The target is a DUF1349 domain-containing protein from Gammaproteobacteria.

Target sequence: MINNLDNWTIQNENPEHWSFKNEVLTMQVQEGNIFGAGANDVKNIFIYPVDKPEYSAEVTINLDPNLSFEQAGLGIYWDNDNYIKISKEMFMGARSLVFVVEQNGQPDIKHRLLFGESTVSVKLERSDTKVRAYYRTQDNDTWQSIISTAALSGHEQGVMLYTFSGRIIVPNFAEFSEFELTDLN

Starting minibinder sequence: SSFFDDDFFNDFVDFLLEILDDIFEKIFDKIEEYAQKNGNEEDYNKVYSFFIVLWFKIRKAIRKLKK

The predicted pose of the binder on its target:
Amino acid sequence: MINNLDNWTIQNENPEHWSFKNEVLTMQVQEGNIFGAGANDVKNIFIYPVDKPEYSAEVTINLDPNLSFEQAGLGIYWDNDNYIKISKEMFMGARSLVFVVEQNGQPDIKHRLLFGESTVSVKLERSDTKVRAYYRTQDNDTWQSIISTAALSGHEQGVMLYTFSGRIIVPNFAEFSEFELTDLN
Amino acid sequence: SSFFDDDFFNDFVDFLLEILDDIFEKIFDKIEEYAQKNGNEEDYNKVYSFFIVLWFKIRKAIRKLKK
């Protein structure tokens, strides 16, 4: 396997809390937030630049979230106030997949699915005007549709992998594997 | 001893963060309870979003007092 991190940029890097081995990116969950206007203190946001309007990005996420809003996710990133993301997250007392659109600092929780397993594959399909989210379990190799939404305008920086929690009580780690970006021209 | 002892002040800030977290945990529990009773999750997502943002903003402001 020859995947590496050469094409990735890391926003707010804390190198003590991530590692990349055997094509698995491991990030320690750190205290931070991206949700809401001016929220900008998530560390180790991994961004893969994409300069094309139509693509698919998928990744397998392993995380057992324990604290409210503790999460790891895949997103399309314009900036900290403008993004679309799907996360594995502790939400409303239960482990969930949560789809969020934030536009001009106004976050909107668009959909929530109960999802208790530690591992999930997620996909965001970017067309010229829309973003569609999918998930897949390890037991079923079929992508399940979650929701679609309008794409945001402005300078799209690329696809992000991220993790954070509102507070930290015990160490926790998110693993990202099988990342694939496919040009859909 | 010094009125501006950094260790004492930082312990007080951590105490404030614990109080804040306890209050907001109760707020989130109440929103969840009410959402379950009334079955309109979409309206309650907006209420969640407001209090999530408020919690993070206040928490960040308090954390900046440390040291």
């Amino acid at each position: 396997m020859i995947n590496n991190l050469d094409n990735w940029t890391i926003q707010n890097e804390n190198p003590e809390h991530w590692s990349f081995k055997n094509e698995v990116l491991t990030m320690q969950v750190q205290e931070g937030n991206i949700f809401g206007a001016g929220a900008n203190d998530v560390k180790n946001i991994f961004i893969y630049p994409v300069d094309k309007p139509e693509y698919s990005a998928e990744v397998t996420i392993n995380l057992d979230p324990n604290l409210s809003f503790e999460q790891a996710g895949l997103g399309i990133y314009w900036d900290n106030d403008n993004y679309i993301k799907i996360s594995k997250e502790m939400f409303m007392g239960a482990r969930s997949l949560v789809f969020v659109v934030e536009q001009n600092g106004q976050p909107d929780i668009k959909h929530r699915l109960l999802f208790g397993e530690s591992t999930v594959s997620v996909k965001l399909e970017r067309s010229d005007t829309k973003v569609r989210a999918y998930y897949r379990t390890q037991d079923n190799d079929t992508w399940q549709s979650i929701i679609s939404t309008a794409a945001l305008s402005g300078h799209e920086q690329g696809v992000m992998l991220y993790t954070f929690s509102g507070r930290i009580i015990v160490p926790n780690f998110a693993e990202f594997s099988e990342f694939e970006l496919t040009d859909l021209n | 001893s010094s009125f501006f002892d950094d260790d004492f002040f930082n312990d007080f800030v951590d105490f404030l963060l614990e109080i804040l977290d306890d209050i907001f945990e109760k707020i989130f529990d109440k929103i969840e309870e009410y959402a379950q009773k009334n079955g309109n999750e979409e309206d309650y997502n907006k209420v969640y979003s407001f209090f999530i943002v408020l919690w993070f903003k206040i928490r960040k402001a308090i954390r900046k007092l440390k040291k």

Every structure and outcome here is a computed prediction, with no binding measurement behind it.

## Design 1

Problem: The starting binder is the incumbent. What do F56Y and R59E, both in helix 2, do to predicted binding?

Solution: Computed binding goes down. Binder R59 forms a salt bridge with target E31 and a hydrogen bond to the target's G166 backbone. Glutamate keeps neither and brings a like charge toward E31. Binder Y56 still meets target N33 but trades G166 for A39. The charge reversal is the likelier cause, though it is not tested alone.

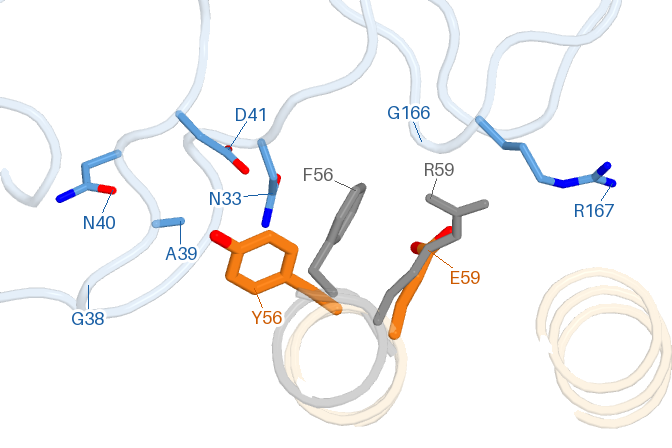
F56Y and R59E near target N33, A39, G166 and R167, with old side chains gray, new ones orange and target residues blue. In every panel, a dashed line is a polar contact in that particular model; only those that persist from model to model count as bonds in the text.

## Design 2

Problem: How does the incumbent fare with S49F and F56Y in helix 2?

Solution: The predicted effect is negative. Binder S49 rests against target F35, and phenylalanine extends that contact to P107 and I109. However, binder I52 and V53 both lose F35, suggesting that the large ring crowds out its neighbors. Binder Y56 also exchanges target G166 for D41.

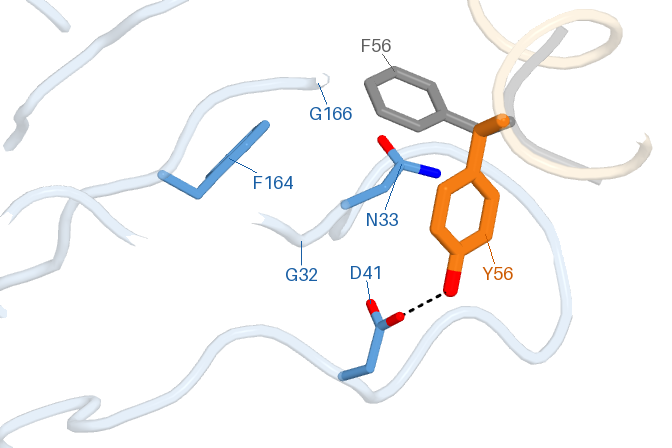
F56Y with target N33, D41, F164 and G166.

## Design 3

Problem: What follows from E32V in helix 1 and E41N in helix 2?

Solution: Predicted binding is about the same, and the incumbent stays. Valine lies against target M92 as glutamate does, so that contact seems to need no negative charge. Binder E41 only grazes target R112, leaving little for asparagine to lose.

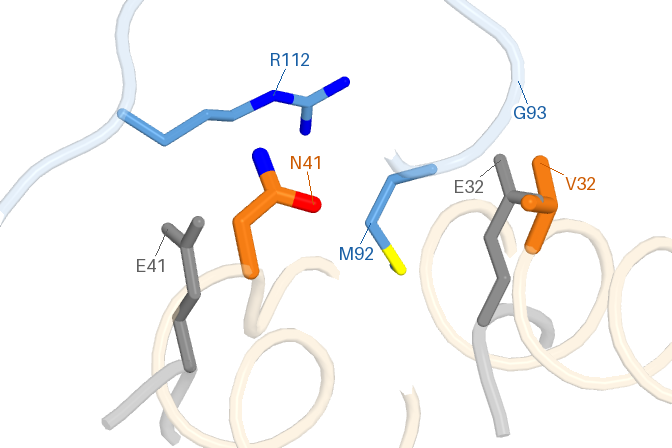
E32V and E41N with target M92, G93 and R112.

## Design 4

Problem: Helix 2 receives V53L and K60R. Is the expected binding stronger, weaker or unchanged?

Solution: This is expected to be a weaker binder. Leucine keeps the contact of binder V53 with target F35 and adds P107, while binder R60 forms a salt bridge with target D41, which lysine only skims. Both look helpful, so the contacts do not explain the loss.

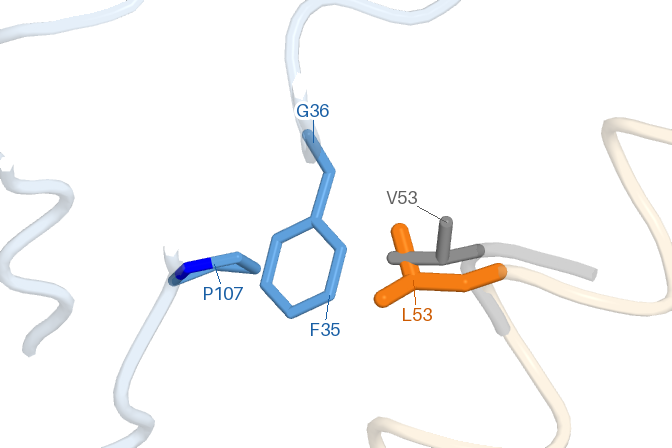
V53L with target F35, G36 and P107.

## Design 5

Problem: What is the effect of E25I in helix 1 together with F56L in helix 2?

Solution: Computed binding holds level, and neither replacement is kept. Isoleucine gives up the salt bridge from binder E25 to target R167. Leucine covers target N33 and G166 just as binder F56 does. Apparently the bridge is dispensable, and a nonaromatic hydrophobic side chain can serve at binder position 56.

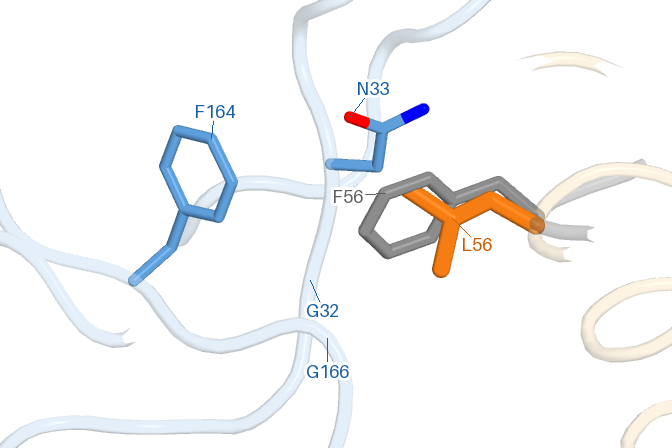
F56L with target G32, N33, F164 and G166.

## Design 6

Problem: What happens when the helix 2 replacements V53L and R59E are combined?

Solution: The predicted loss is large. The binder cannot be placed reliably on the target, so there are no new contacts to read. The pair removes the arginine that holds target E31 and G166 and enlarges the side chain facing target F35. The two disturbances may compound each other.

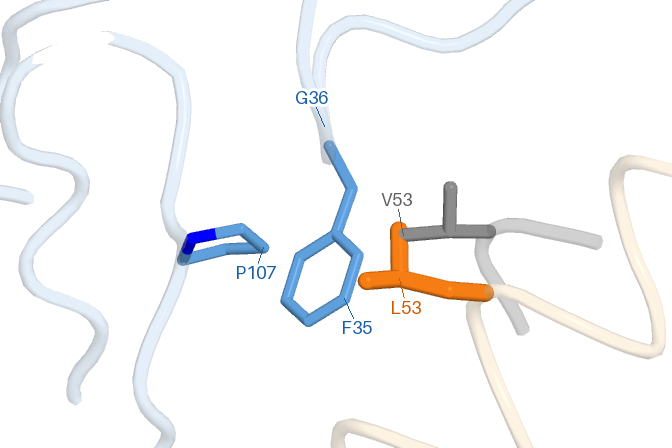
V53L with target F35, G36 and P107.

## Design 7

Problem: How does E32P alone, in helix 1, compare with the incumbent?

Solution: The prediction is essentially unchanged, so proline is not adopted. Although it often disrupts helices, here it preserves the contact with target M92. Binder Y44 also reaches M92, while binder N45 stops packing against target I109. Glutamate, valine and proline all appear to give adequate contact at this position.

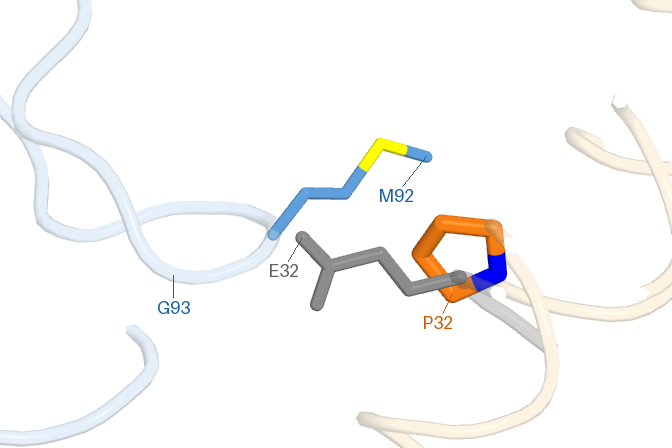
E32P with target M92 and G93.

## Design 8

Problem: What does E32R alone, in helix 1, do?

Solution: Computed binding goes up, and this design becomes the incumbent. Arginine keeps the side-chain contact with target M92 and adds a hydrogen bond to its backbone. Its long stem can lie along methionine while its tip donates a hydrogen bond, which plausibly accounts for the gain. Binder E41 also settles against target R112, and binder E42 hydrogen-bonds to target H111.

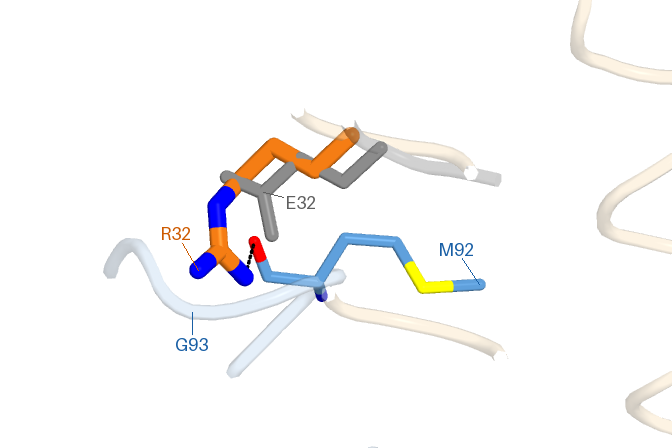
E32R with target M92 and G93.

## Design 9

Problem: The incumbent carries R32. What does adding E42K in helix 2 do?

Solution: The predicted effect is neutral, and the replacement is dropped. Lysine loses the hydrogen bond from binder E42 to target H111 and only brushes target K110. The salt bridge between binder E25 and target R167 also disappears. Neither bond seems to contribute much.

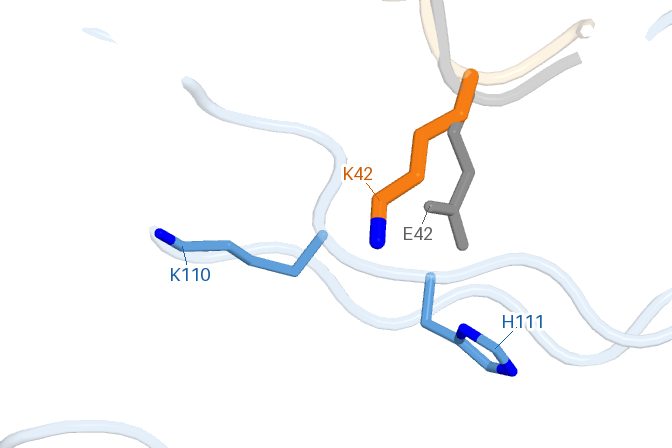
E42K with target K110 and H111.

## Design 10

Problem: How does the incumbent respond to S49Y and W55L in helix 2?

Solution: It becomes a far poorer predicted binder, with no trustworthy arrangement of the complex. Tyrosine puts a large ring where binder S49 meets target F35, and leucine removes the broad surface that binder W55 lays against target F69. Crowding at one site and lost packing at the other are both plausible.

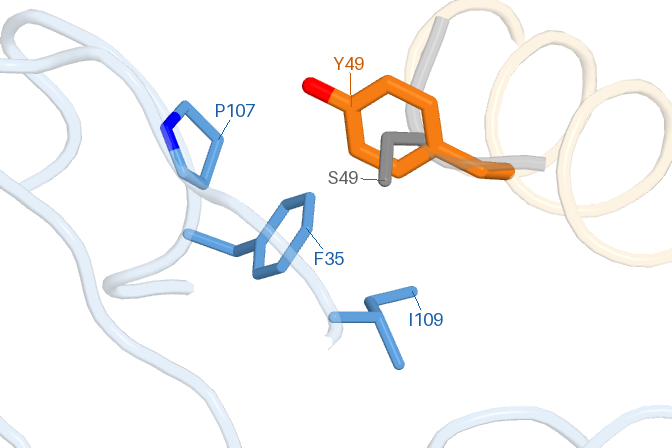
S49Y with target F35, P107 and I109.

## Design 11

Problem: What comes of R32Y in helix 1 and R59P in helix 2?

Solution: The result is a predicted loss. Binder Y32 has no lasting target contact, forfeiting arginine's hold on M92. Binder P59 loses the bonds to target E31 and G166, and may distort its helix. Binder D21 and E25 also loosen their grip on target R167. New contacts with target F91, P107 and I109 evidently do not compensate.

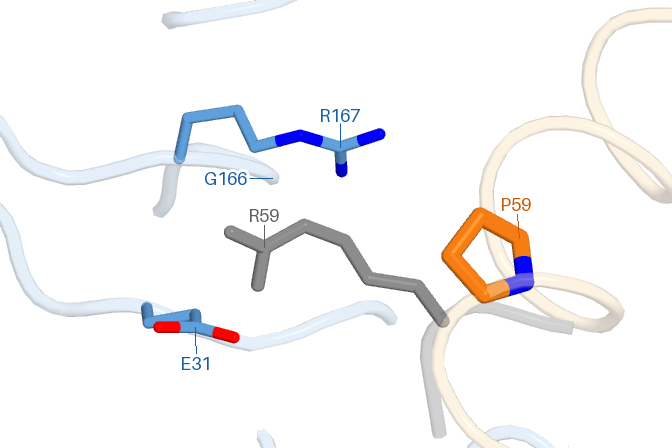
R59P with target E31, G166 and R167.

## Design 12

Problem: Do D21N in helix 1 and F56Y in helix 2 alter predicted binding?

Solution: Computed binding barely moves, and the incumbent stands. Binder N21 still touches target R167 but cannot form a salt bridge. Binder E18 and D22 form such bridges instead, suggesting that acids along helix 1 can substitute for one another. Binder Y56 keeps target N33 and loses G166. Its tolerance here points toward the partner replacements as the trouble in designs 1 and 2.

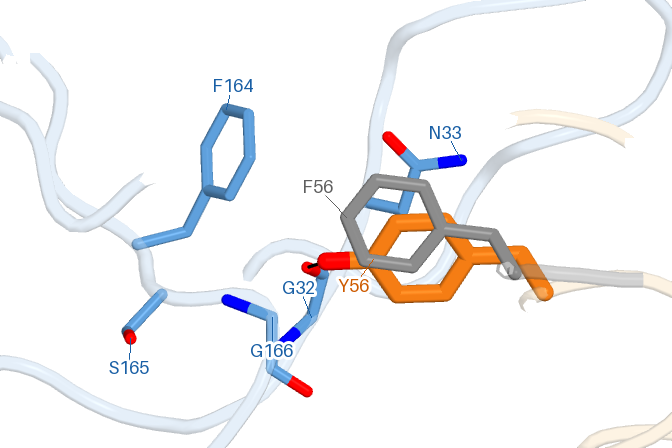
F56Y with target N33, F164, S165 and G166.

## Design 13

Problem: What is predicted for V53A with R59K, both in helix 2?

Solution: The effect on predicted binding is negative. Binder A53 no longer reaches target F35. Binder K59 preserves the bonds to target E31 and G166 but not arginine's packing against R167, and binder R63 loses its salt bridge with target D41. The gap at F35 is a likely contributor, though lysine may share the cost.

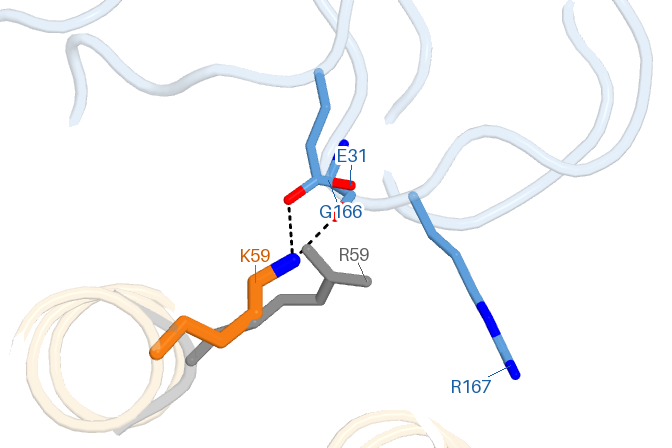
R59K with target E31, G166 and R167.

## Design 14

Problem: How do E42R and Y48M in helix 2 compare with the incumbent?

Solution: They give a predicted gain, and both are carried forward. Binder M48 retains tyrosine's contacts with target F91 and M92 and adds F69. Flexible methionine may fit this hydrophobic patch better than a rigid ring. Binder R42 loses the hydrogen bond to target H111 and makes only glancing contact. The neutral E42K result hints that methionine matters more, but no design isolates it.

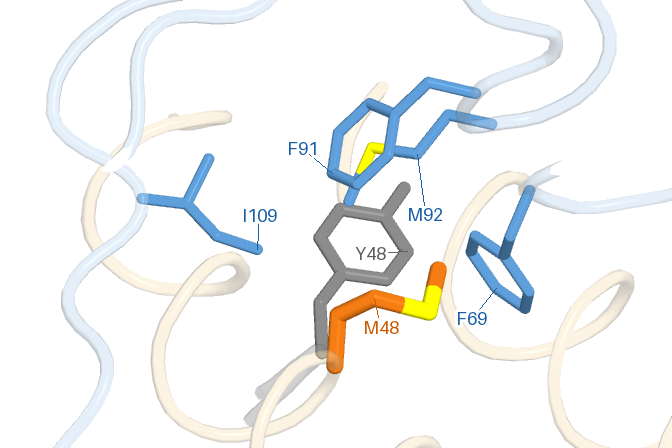
Y48M with target F69, F91, M92 and I109.

## Design 15

Problem: The incumbent carries R32, R42 and M48. What do N45F and I52Q in helix 2 do?

Solution: This is a better predicted binder and becomes the incumbent. Binder N45 touches target I109 and hydrogen-bonds to its backbone. Phenylalanine gives up that bond but spreads across target F91, I109 and R112, surfaces suited to an aromatic ring. Binder Q52 keeps isoleucine's contacts with target F35 and F69. Binder E25 regains its salt bridge to target R167, and binder W55 also meets R167. Broader packing may explain the gain, but the credit belongs to the pair.

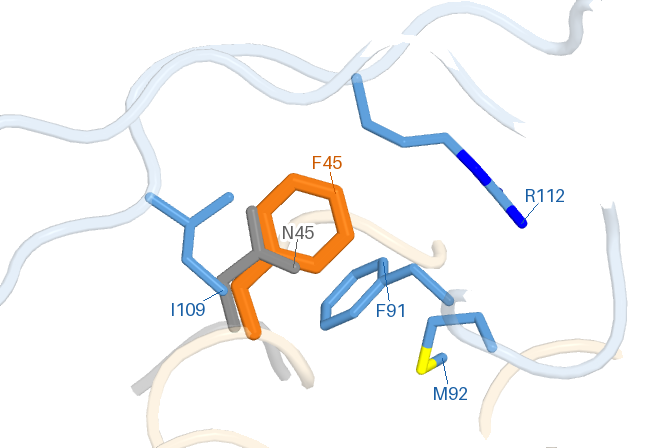
N45F with target F91, M92, I109 and R112.

## Design 16

Problem: What is the effect of F9T in helix 1 and W55Y in helix 2?

Solution: Computed binding falls, so the incumbent remains. Binder W55 spans target F69, G166 and R167, whereas tyrosine only grazes R167. Binder position 9 makes no sustained target contact with either residue. The smaller ring at 55 is the likelier cause, although F9T could affect the binder's own fold.

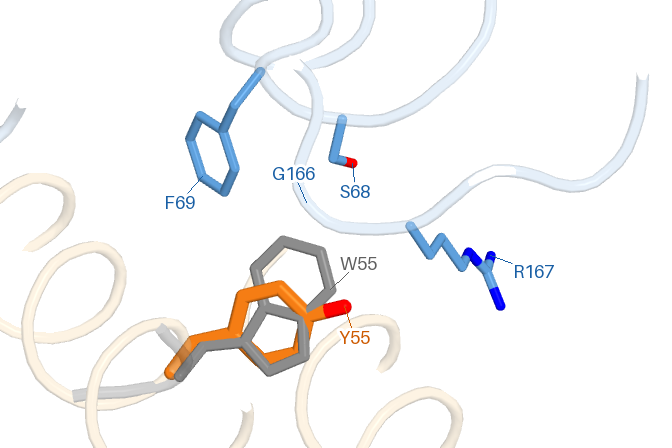
W55Y with target S68, F69, G166 and R167.

## Design 17

Problem: What follows from D5S, in a loop near the N terminus, and V53A in helix 2?

Solution: The design is expected to be a weaker binder and is set aside. Binder position 5 has no stable target contact before or after. Alanine reduces the packing of binder V53 against target F35 to a faint touch. Together with design 13, this suggests that valine's extra bulk is useful.

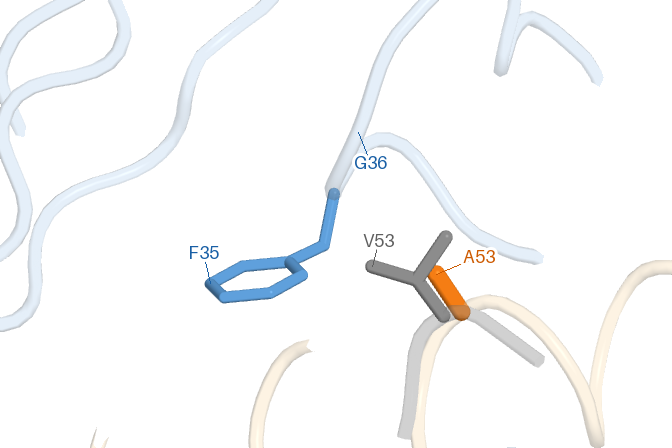
V53A with target F35 and G36.

## What the predictions favor

Design 15 is the best overall, carrying E32R, E42R, N45F, Y48M and I52Q. It is predicted to bind far better than the start, and its interface is modelled with confidence.

Final sequence: SSFFDDDFFNDFVDFLLEILDDIFEKIFDKIREYAQKNGNERDYFKVMSFFQVLWFKIRKAIRKLKK

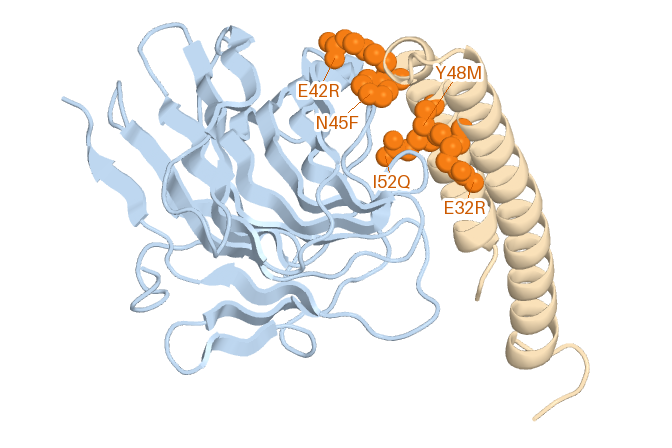
The whole final complex, with the target pale blue, the binder pale orange and side chains that differ from the start as orange spheres.

The predictions favor broad hydrophobic coverage of target F69, F91, M92 and I109, supplied by binder F28, F45, M48 and W55. Beside target F35, they favor modest side chains: serine at binder position 49 and valine at 53, with glutamine accepted at 52. Binder position 56 suits phenylalanine against target N33 and G166, though leucine and tyrosine can be tolerated.

Among the polar contacts, the predictions favor arginine at binder position 59, joining target E31 and the G166 backbone, with binder R63 bridging target E31 and D41. Arginine is also preferred at binder position 32, beside target M92, although the final model shows packing there without the earlier hydrogen bond. Acids in helix 1 complement target R167, but neither binder D21 nor E25 appears essential.

The binder changes to avoid are aromatic rings at 49, alanine or leucine at 53, smaller side chains at 55, and loss of arginine at 59, especially to glutamate or proline. Each appears only in paired replacements, so these cautions are inferred from recurring predicted losses.